Designing a nanobody against a DUF4325 domain protein

A loop tyrosine stands out on the target, a DUF4325 domain-containing protein from Bacillota. It offers a binder both a ring to pack against and a hydroxyl for hydrogen bonding, and it shares the site with a helical surface of mixed charged and hydrophobic residues.

The target sequence: MIIKIKDFAQGDTAVSYEEGRKCYDLMKEGLNRGEKIVLDFNDVKYVITAFLNPVIGDAILNYDKNIMNKIDINNASTDIIEKIKLVKEGALIKREDLDE

The starting nanobody: QVQLVESGGGLVQPGGSLRLSCAASGFTFNNYFMNWVRQPPGKGLEWVSGISDDDNKTTYADSVEGRFTIIRDNDKKMVYLQMTSLKTEDTAVYYCAREPGPDGRLIADDVWVEGQGTQVTVSS

The two are predicted to dock like this:
Amino acid sequence: MIIKIKDFAQGDTAVSYEEGRKCYDLMKEGLNRGEKIVLDFNDVKYVITAFLNPVIGDAILNYDKNIMNKIDINNASTDIIEKIKLVKEGALIKREDLDE
Amino acid sequence: QVQLVESGGGLVQPGGSLRLSCAASGFTFNNYFMNWVRQPPGKGLEWVSGISDDDNKTTYADSVEGRFTIIRDNDKKMVYLQMTSLKTEDTAVYYCAREPGPDGRLIADDVWVEGQGTQVTVSS
Repeated sequence: MIIKIKDFAQGDTAVSYEEGRKCYDLMKEGLNRGEKIVLDFNDVKYVITAFLNPVIGDAILNYDKNIMNKIDINNASTDIIEKIKLVKEGALIKREDLDE
Repeated sequence: QVQLVESGGGLVQPGGSLRLSCAASGFTFNNYFMNWVRQPPGKGLEWVSGISDDDNKTTYADSVEGRFTIIRDNDKKMVYLQMTSLKTEDTAVYYCAREPGPDGRLIADDVWVEGQGTQVTVSS
């Protein structure tokens, strides 16, 4: 499943938590079928962590810790990749509080 | 508690300049990326510019690149937006916004605008 982040952006920026939630709801359809997700950041110049929290953060919190093996990031700038790493690391820390 | 107080807006002619200020308090300012966003009349929020926590990296929307400069002063806990070559399309309420915290959680009201904003009007 390929998801164009531009479809959830305002112009060339992904700055809405609500659009991030919609993107995550779409990702769940593919993830629940065992599909690999490709997040395509083509034509997206900037994101904020509020957008990424549901897209990356909730995926890690609500699926297993290896869910990022099913999620590929394409065409993202260095800045976007750095923010994805920040959100991923934050979610993994919170997930440790969910151990048995 | 967290406060972001924007100021420096006003009425200016096309081609003019303004410098917006944002005073931050109630949080560890140096740990946050800071942004300017704007809301044009009758439209949603539009991202304008961002600056890293150590001020080494600035980013700009295409519509403002080359005309606007974001600056931060971590000692004074201030963010500035130096605007030049202003256009009527720059008319909006401008807000400064902190990036959500390192745990990736959104602020509870789902809106990254925390201040009242400052009105910029570019008109003849």

Numbering runs sequentially along each chain, with no antibody scheme. All structures and outcomes here were computed predictions, not measurements.

At the start, that tyrosine, target Y46, lay against binder W47 and T59 and hydrogen-bonded to binder N35. Target K83 met the ring of binder F33 and the carboxylate of binder E99. A script made each variant from the best design so far, the incumbent, and substitutions were carried forward only when the variant beat it.

For this binder, S52M+A108E was predicted to help binding. Neither original residue had held a steady contact. The longer M52 packed against target D79 and K83, while E108 formed a salt bridge with target K94. Either could explain the gain, and the pair became the incumbent.

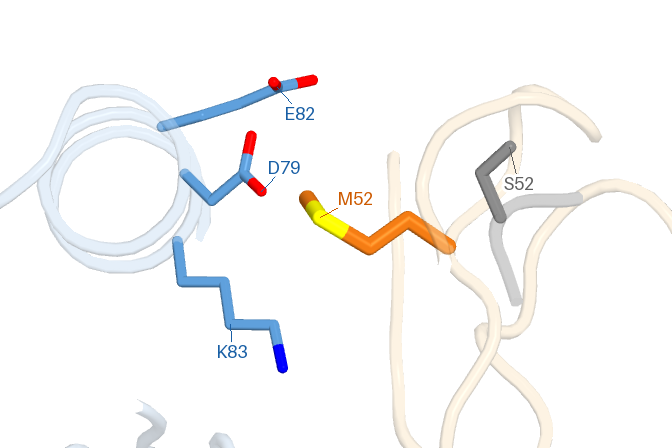
S52M beside target D79, E82 and K83, with the old side chain gray, the new one orange and target residues blue. Only one of the repeated predictions is pictured each time, with dashes for its possible hydrogen bonds; a bond that most other predictions lack is treated as absent in the text.

I'd call G101I+L106F neutral for predicted binding. I101 only grazed target L86, as the glycine had. F106 kept the leucine's packing against target N53 and A91 and extended it to G57 and L61, but the broader contact brought no clear benefit. The incumbent stayed.

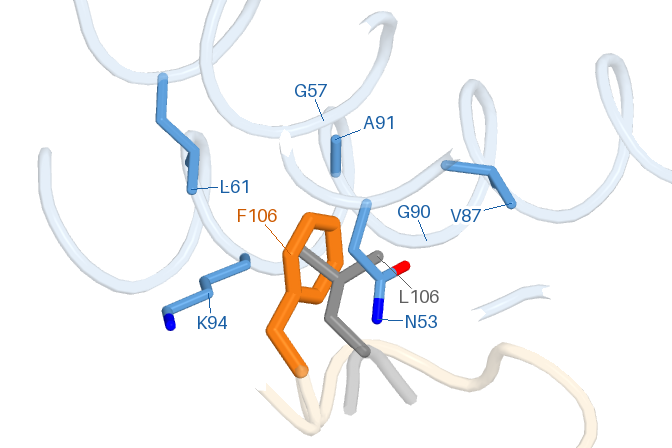
L106F among target N53, G57, L61 and A91.

The computed verdict on F33R+I107V was detrimental. F33 had rested against target K83 and L86, and the I107 backbone had hydrogen-bonded to target N53. The variant could not be placed reliably, so it is only an inference that arginine suited this surface less well than an aromatic ring.

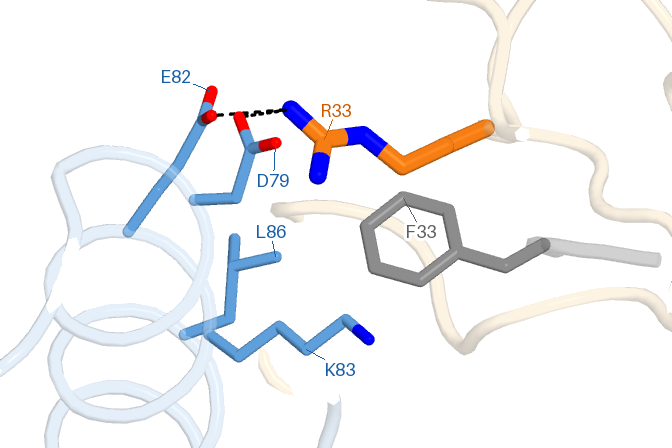
F33R with target D79, E82, K83 and L86.

In the model, N30S+K57R+L106G was binding-neutral and was not kept. Binder position 30 stayed out of contact. R57 retained the lysine's salt bridge to target E82 and added one to D79, while G106 gave up the packing against target N53 and A91. Gain and loss may have cancelled, although the pose also shifted.

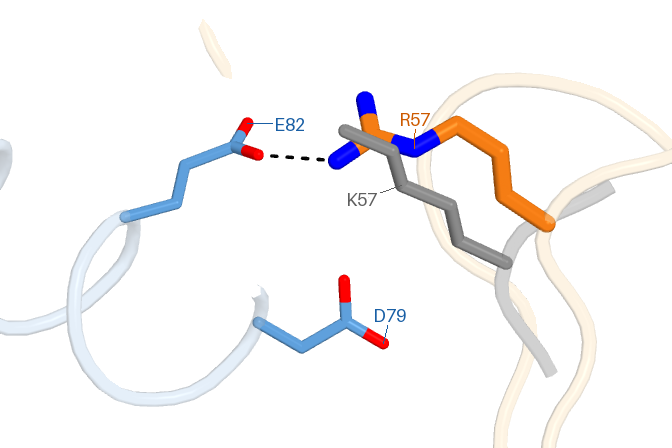
K57R beside target D79 and E82.

I'd call E99H+P100S+P102N a heavy loser for predicted binding. Both prolines had made only glancing contact, but E99 had packed against target I48 and T49, hydrogen-bonded to the T49 backbone and paired with K83. No dependable pose remained, and the lost glutamate was the likeliest cause.

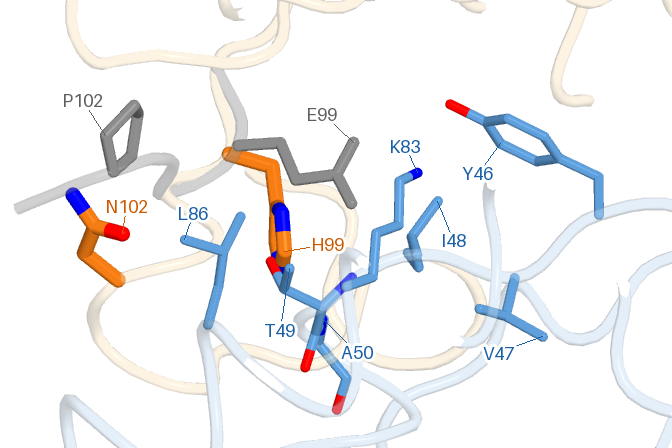
E99H and P102N overlaid on the earlier pose, near target I48, T49, K83 and L86.

For N35Y+G50I+E108R, the predicted verdict was strongly detrimental. Binder N35 had hydrogen-bonded to target Y46, with binder G50 just touching that residue, so larger side chains may have crowded it. E108R also reversed the charge facing target K94. With no trustworthy pose, these explanations could not be separated.

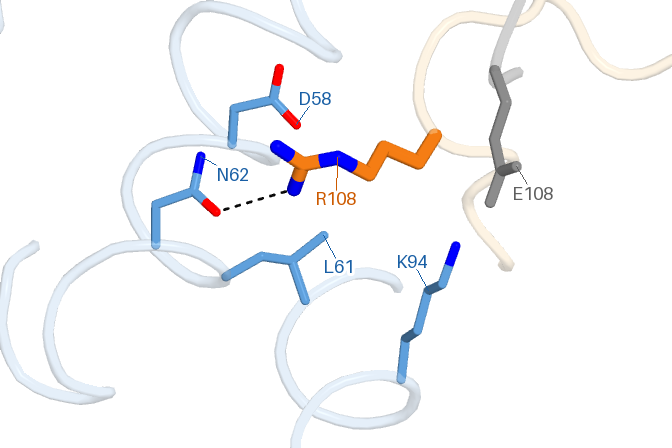
E108R with target D58, L61, N62 and K94.

G101A+L106D+I107N was expected to hinder binding. A101 and D106 held no steady contacts, so the leucine's packing against target N53 and A91 disappeared, and N107 lost the backbone hydrogen bond to target N53. Binder F33 also slipped off target L86. A new hydrogen bond from binder E99 to target T49 apparently did not compensate.

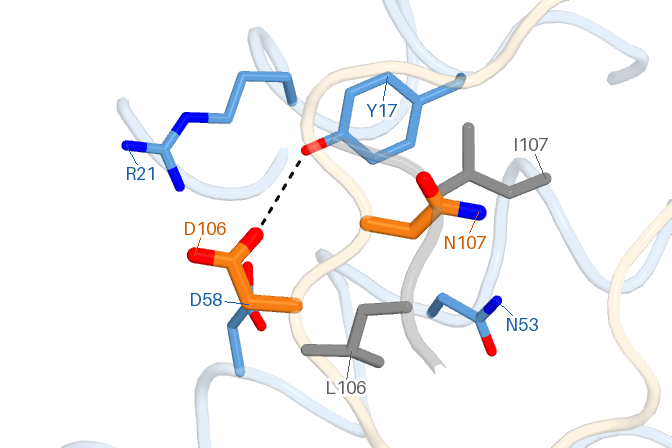
L106D and I107N near target Y17 and N53, with the old binder overlaid on the new pose.

I'd rate D53N+E99R+W112I a big loser for modelled binding. Binder D53 had lacked a steady partner, whereas W112 had packed against target V15 and I48. E99R put a positive charge where an acid had paired with target K83. Repulsion and lost packing were both plausible, but the variant had no reliable placement to confirm either.

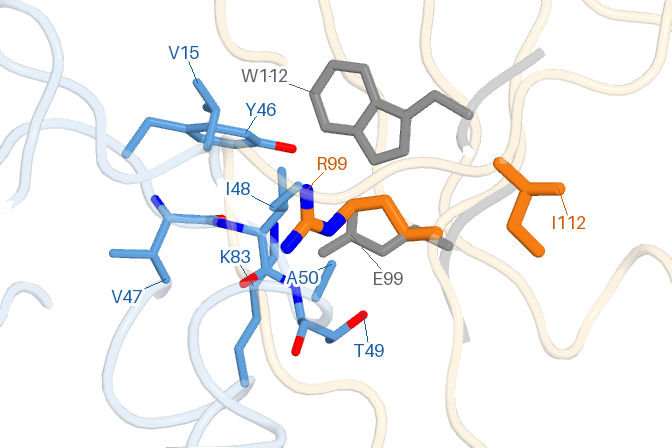
E99R and W112I overlaid on the earlier pose, near target V15, I48, T49 and K83.

The prediction for P100Q+D109V+V111F came back beneficial, making it the incumbent. The new contacts were all light: Q100 with target T49 and L86, V109 with target Y17 and A50, and F111 with target V15 and I48. The backbone of binder E99 gained a hydrogen bond to target T49, while binder W112 left target I48. No single substitution could claim the credit.

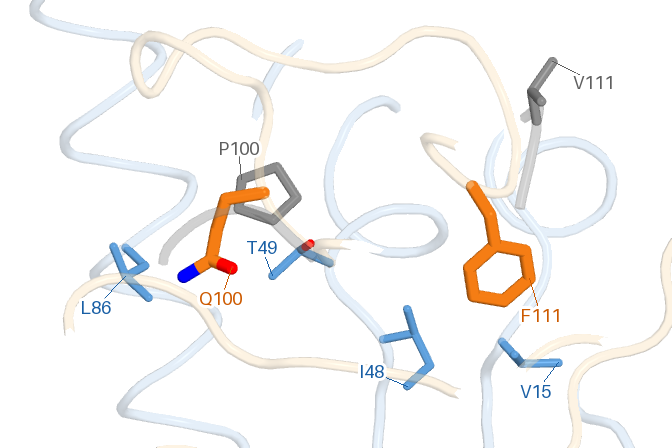
P100Q and V111F with target V15, I48, T49 and L86.

On its own, G101R was predicted to help binding, and it was kept. The glycine had made no steady contact, whereas arginine lay against target L86, probably using the hydrocarbon stretch of its side chain. Elsewhere, binder N35 engaged target Y46 and binder T59 and D62 engaged target K45, while binder F33 and E99 lost some contacts. Part of the benefit may have come from that resettling.

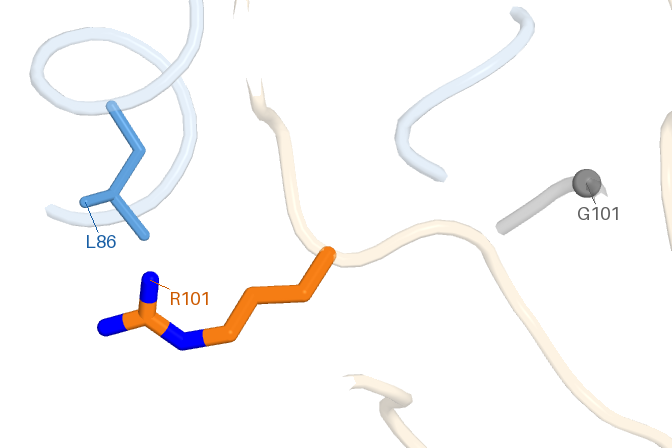
G101R beside target L86, with the old binder overlaid on the new pose.

I'd call D53R+Q100P+D103Y a winner for predicted binding, and it became the incumbent. Binder D53 had sat near the like charge of target E82, and arginine turned that likely repulsion into a salt bridge. The restored P100 kept a backbone hydrogen bond to target T49 and packed against A50, giving up the glutamine's bond to target N53. Y103 found no steady partner. The charge reversal was the most tempting explanation, though it was not tested alone.

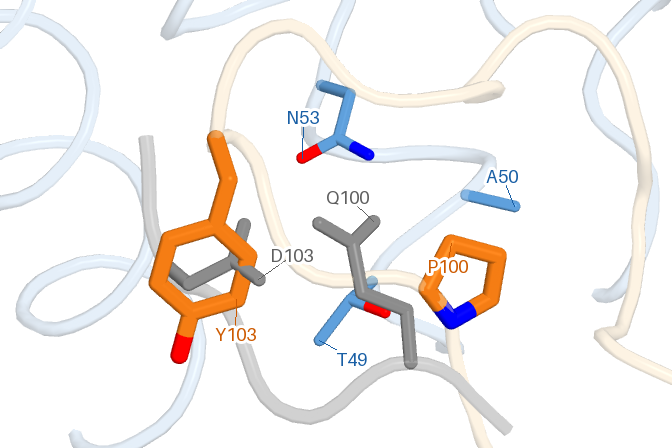
Q100P and D103Y with target T49, A50 and N53.

The computed verdict on F33L+N35Y+E99W was severely detrimental. F33 had packed against target T49, E82, K83 and L86. Binder N35 and E99 had both hydrogen-bonded to target Y46, and E99 had also paired with target K83. Replacing them together left no credible pose, probably because so much of the interface changed at once.

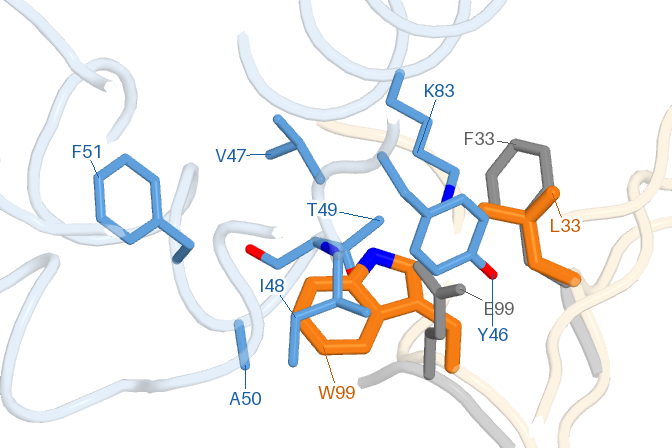
E99W and F33L overlaid on the earlier pose, near target Y46, I48, T49 and K83.

For this binder, F33P+K57S+G104D was predicted to hinder binding greatly. Of the phenylalanine's partners, P33 retained only target K83. S57 traded packing and a salt bridge with target D79 for a hydrogen bond, and D104 merely brushed target N53. The missing ring was the leading suspect.

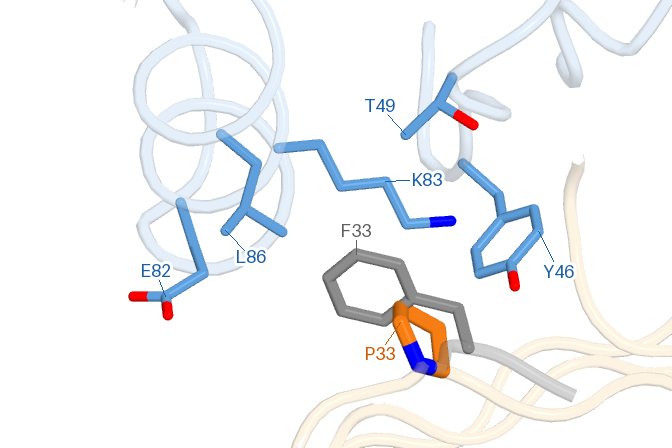
F33P with target T49, E82, K83 and L86.

I'd call M34L+P102K+D110W a major loser for computed binding. D110 had packed against target S16 and hydrogen-bonded to the Y17 backbone, while the bulky tryptophan engaged target V15 instead. K102 lost the proline's packing against target V87, and L34 lost a faint contact with target Y46. The bridge from binder R53 to target E82 also went, and new contacts elsewhere did not rescue the variant.

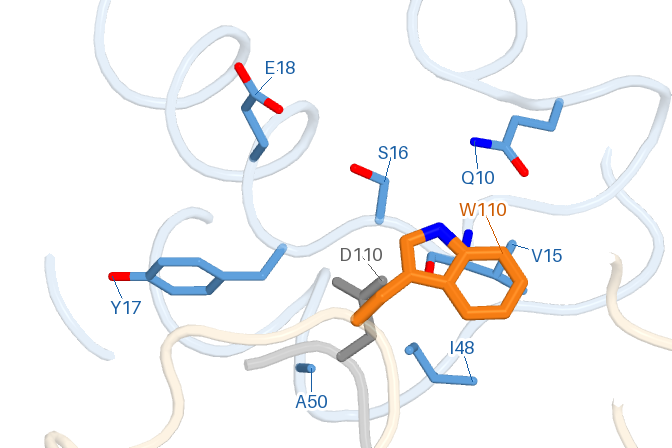
D110W beside target V15, S16 and Y17.

For D55G+K57S+R105K, the predicted verdict was beneficial, and it took over as incumbent. Binder positions 55 and 105 had no steady contacts before or after, and S57 again exchanged its salt bridge to target D79 for a hydrogen bond. These contacts did not explain the gain, but the result suggested that K57S had not driven the earlier loss alongside F33P.

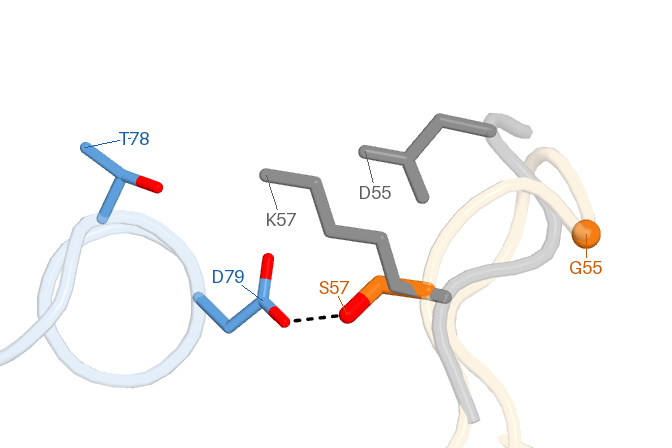
K57S and D55G near target T78 and D79.

T58A was binding-neutral in the model. Neither threonine nor alanine made steady contact with the target, and the incumbent stood.

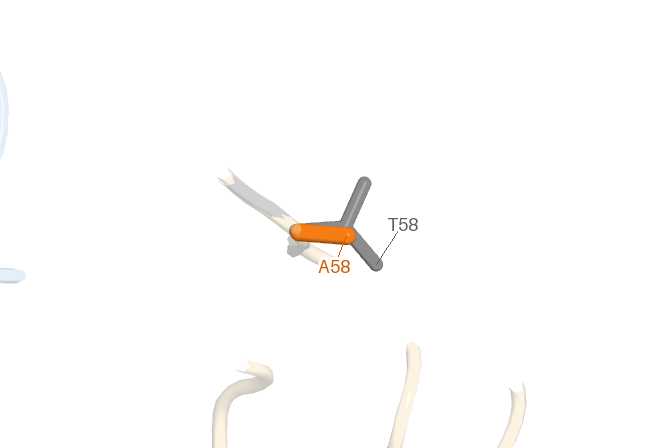
T58A, with no target residue close enough to draw.

I'd call F33I a heavy loser for predicted binding. Isoleucine held on to target K83 but lost T49, E82 and L86, although binder R53 picked up contact with that leucine. This variant isolated binder position 33. Hydrophobicity alone was evidently not enough, and a broad, flat ring probably spanned the surface in a way that a short, branched chain could not.

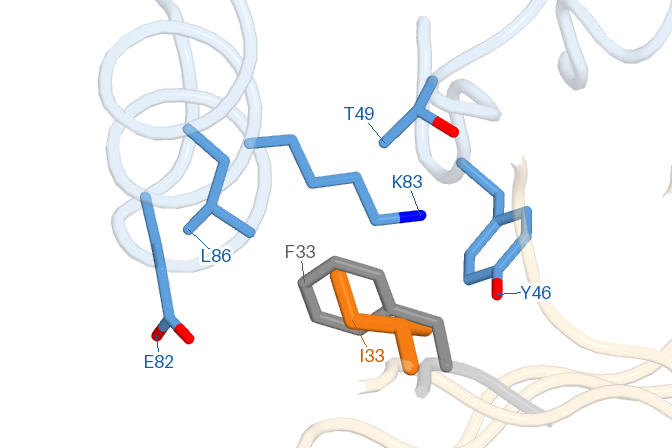
F33I with target T49, E82, K83 and L86.

The prediction for N35S+R53S+E108R came back strongly detrimental. The short serines lost the hydrogen bond to target Y46 and the salt bridge to target E82, respectively. E108 had by now settled against target Y17, and arginine kept that packing and added a hydrogen bond, so the serines looked the likelier cause.

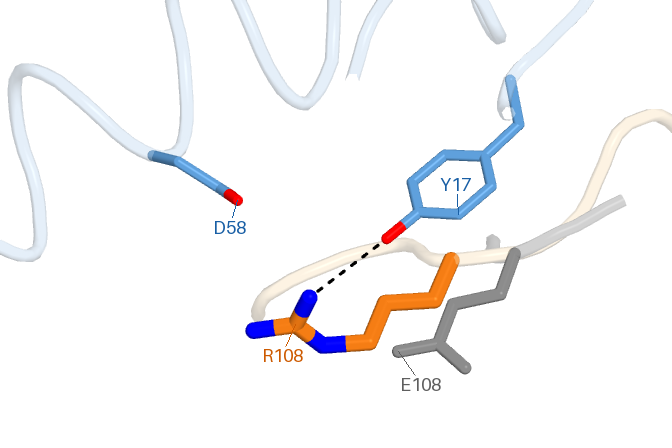
E108R with target Y17 and D58.

For this binder, G50M+T59L was expected to hinder binding severely. G50 had just touched target Y46, and T59 had packed against target K45 and Y46. The variant found no convincing pose. As with G50I, added bulk may have left the tyrosine too little room.

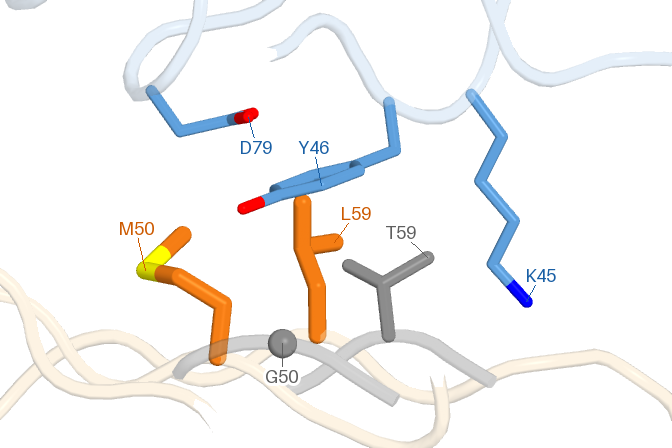
T59L and G50M near target K45, Y46 and D79.

The best design overall was therefore the incumbent established by D55G+K57S+R105K. It carried S52M+D53R+D55G+K57S+G101R+D103Y+R105K+A108E+D109V+V111F, with position 100 back at proline. Its interface was confidently modelled, and it was predicted to bind far better than the start.

Its sequence: QVQLVESGGGLVQPGGSLRLSCAASGFTFNNYFMNWVRQPPGKGLEWVSGIMRDGNSTTYADSVEGRFTIIRDNDKKMVYLQMTSLKTEDTAVYYCAREPRPYGKLIEVDFWVEGQGTQVTVSS

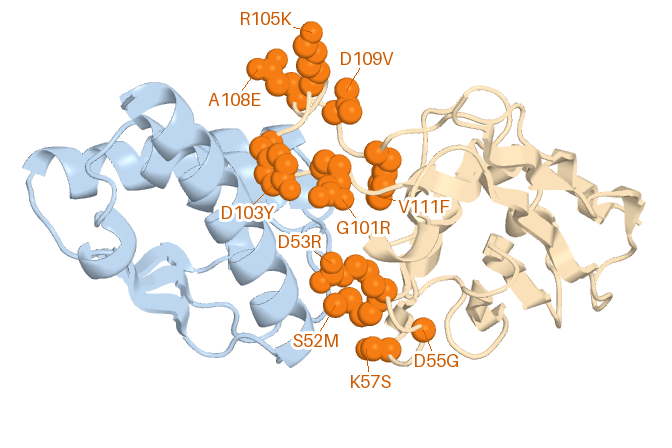
The final complex, with the target pale blue, the binder pale orange and side chains that differ from the start as orange spheres.

Along the target's helical surface, the predictions favored phenylalanine at binder position 33, spanning target T49, E82, K83 and L86. They also favored glutamate at binder 99, linking target K83 to Y46, I48 and T49. Winning combinations added methionine at binder 52 for packing and arginine at binder 53 opposite target E82. Arginine at binder 101 helped by itself, although its contact with target L86 did not persist in the final model.

Around target Y46, the predictions favored a hydrogen-bonding N35, an aromatic W47 and compact G50 and T59 on the binder, with its acidic D62 and E65 facing target K45. Binder P102 packed against target L86 and V87, binder F111 against target I48, and binder D110 hydrogen-bonded to the backbone of target Y17. The clearest thing to avoid was losing the F33 ring. On the less direct evidence of combined substitutions, the predictions also argued against replacing binder E99, N35 or D110, or crowding the target's tyrosine with bulk at binder position 50.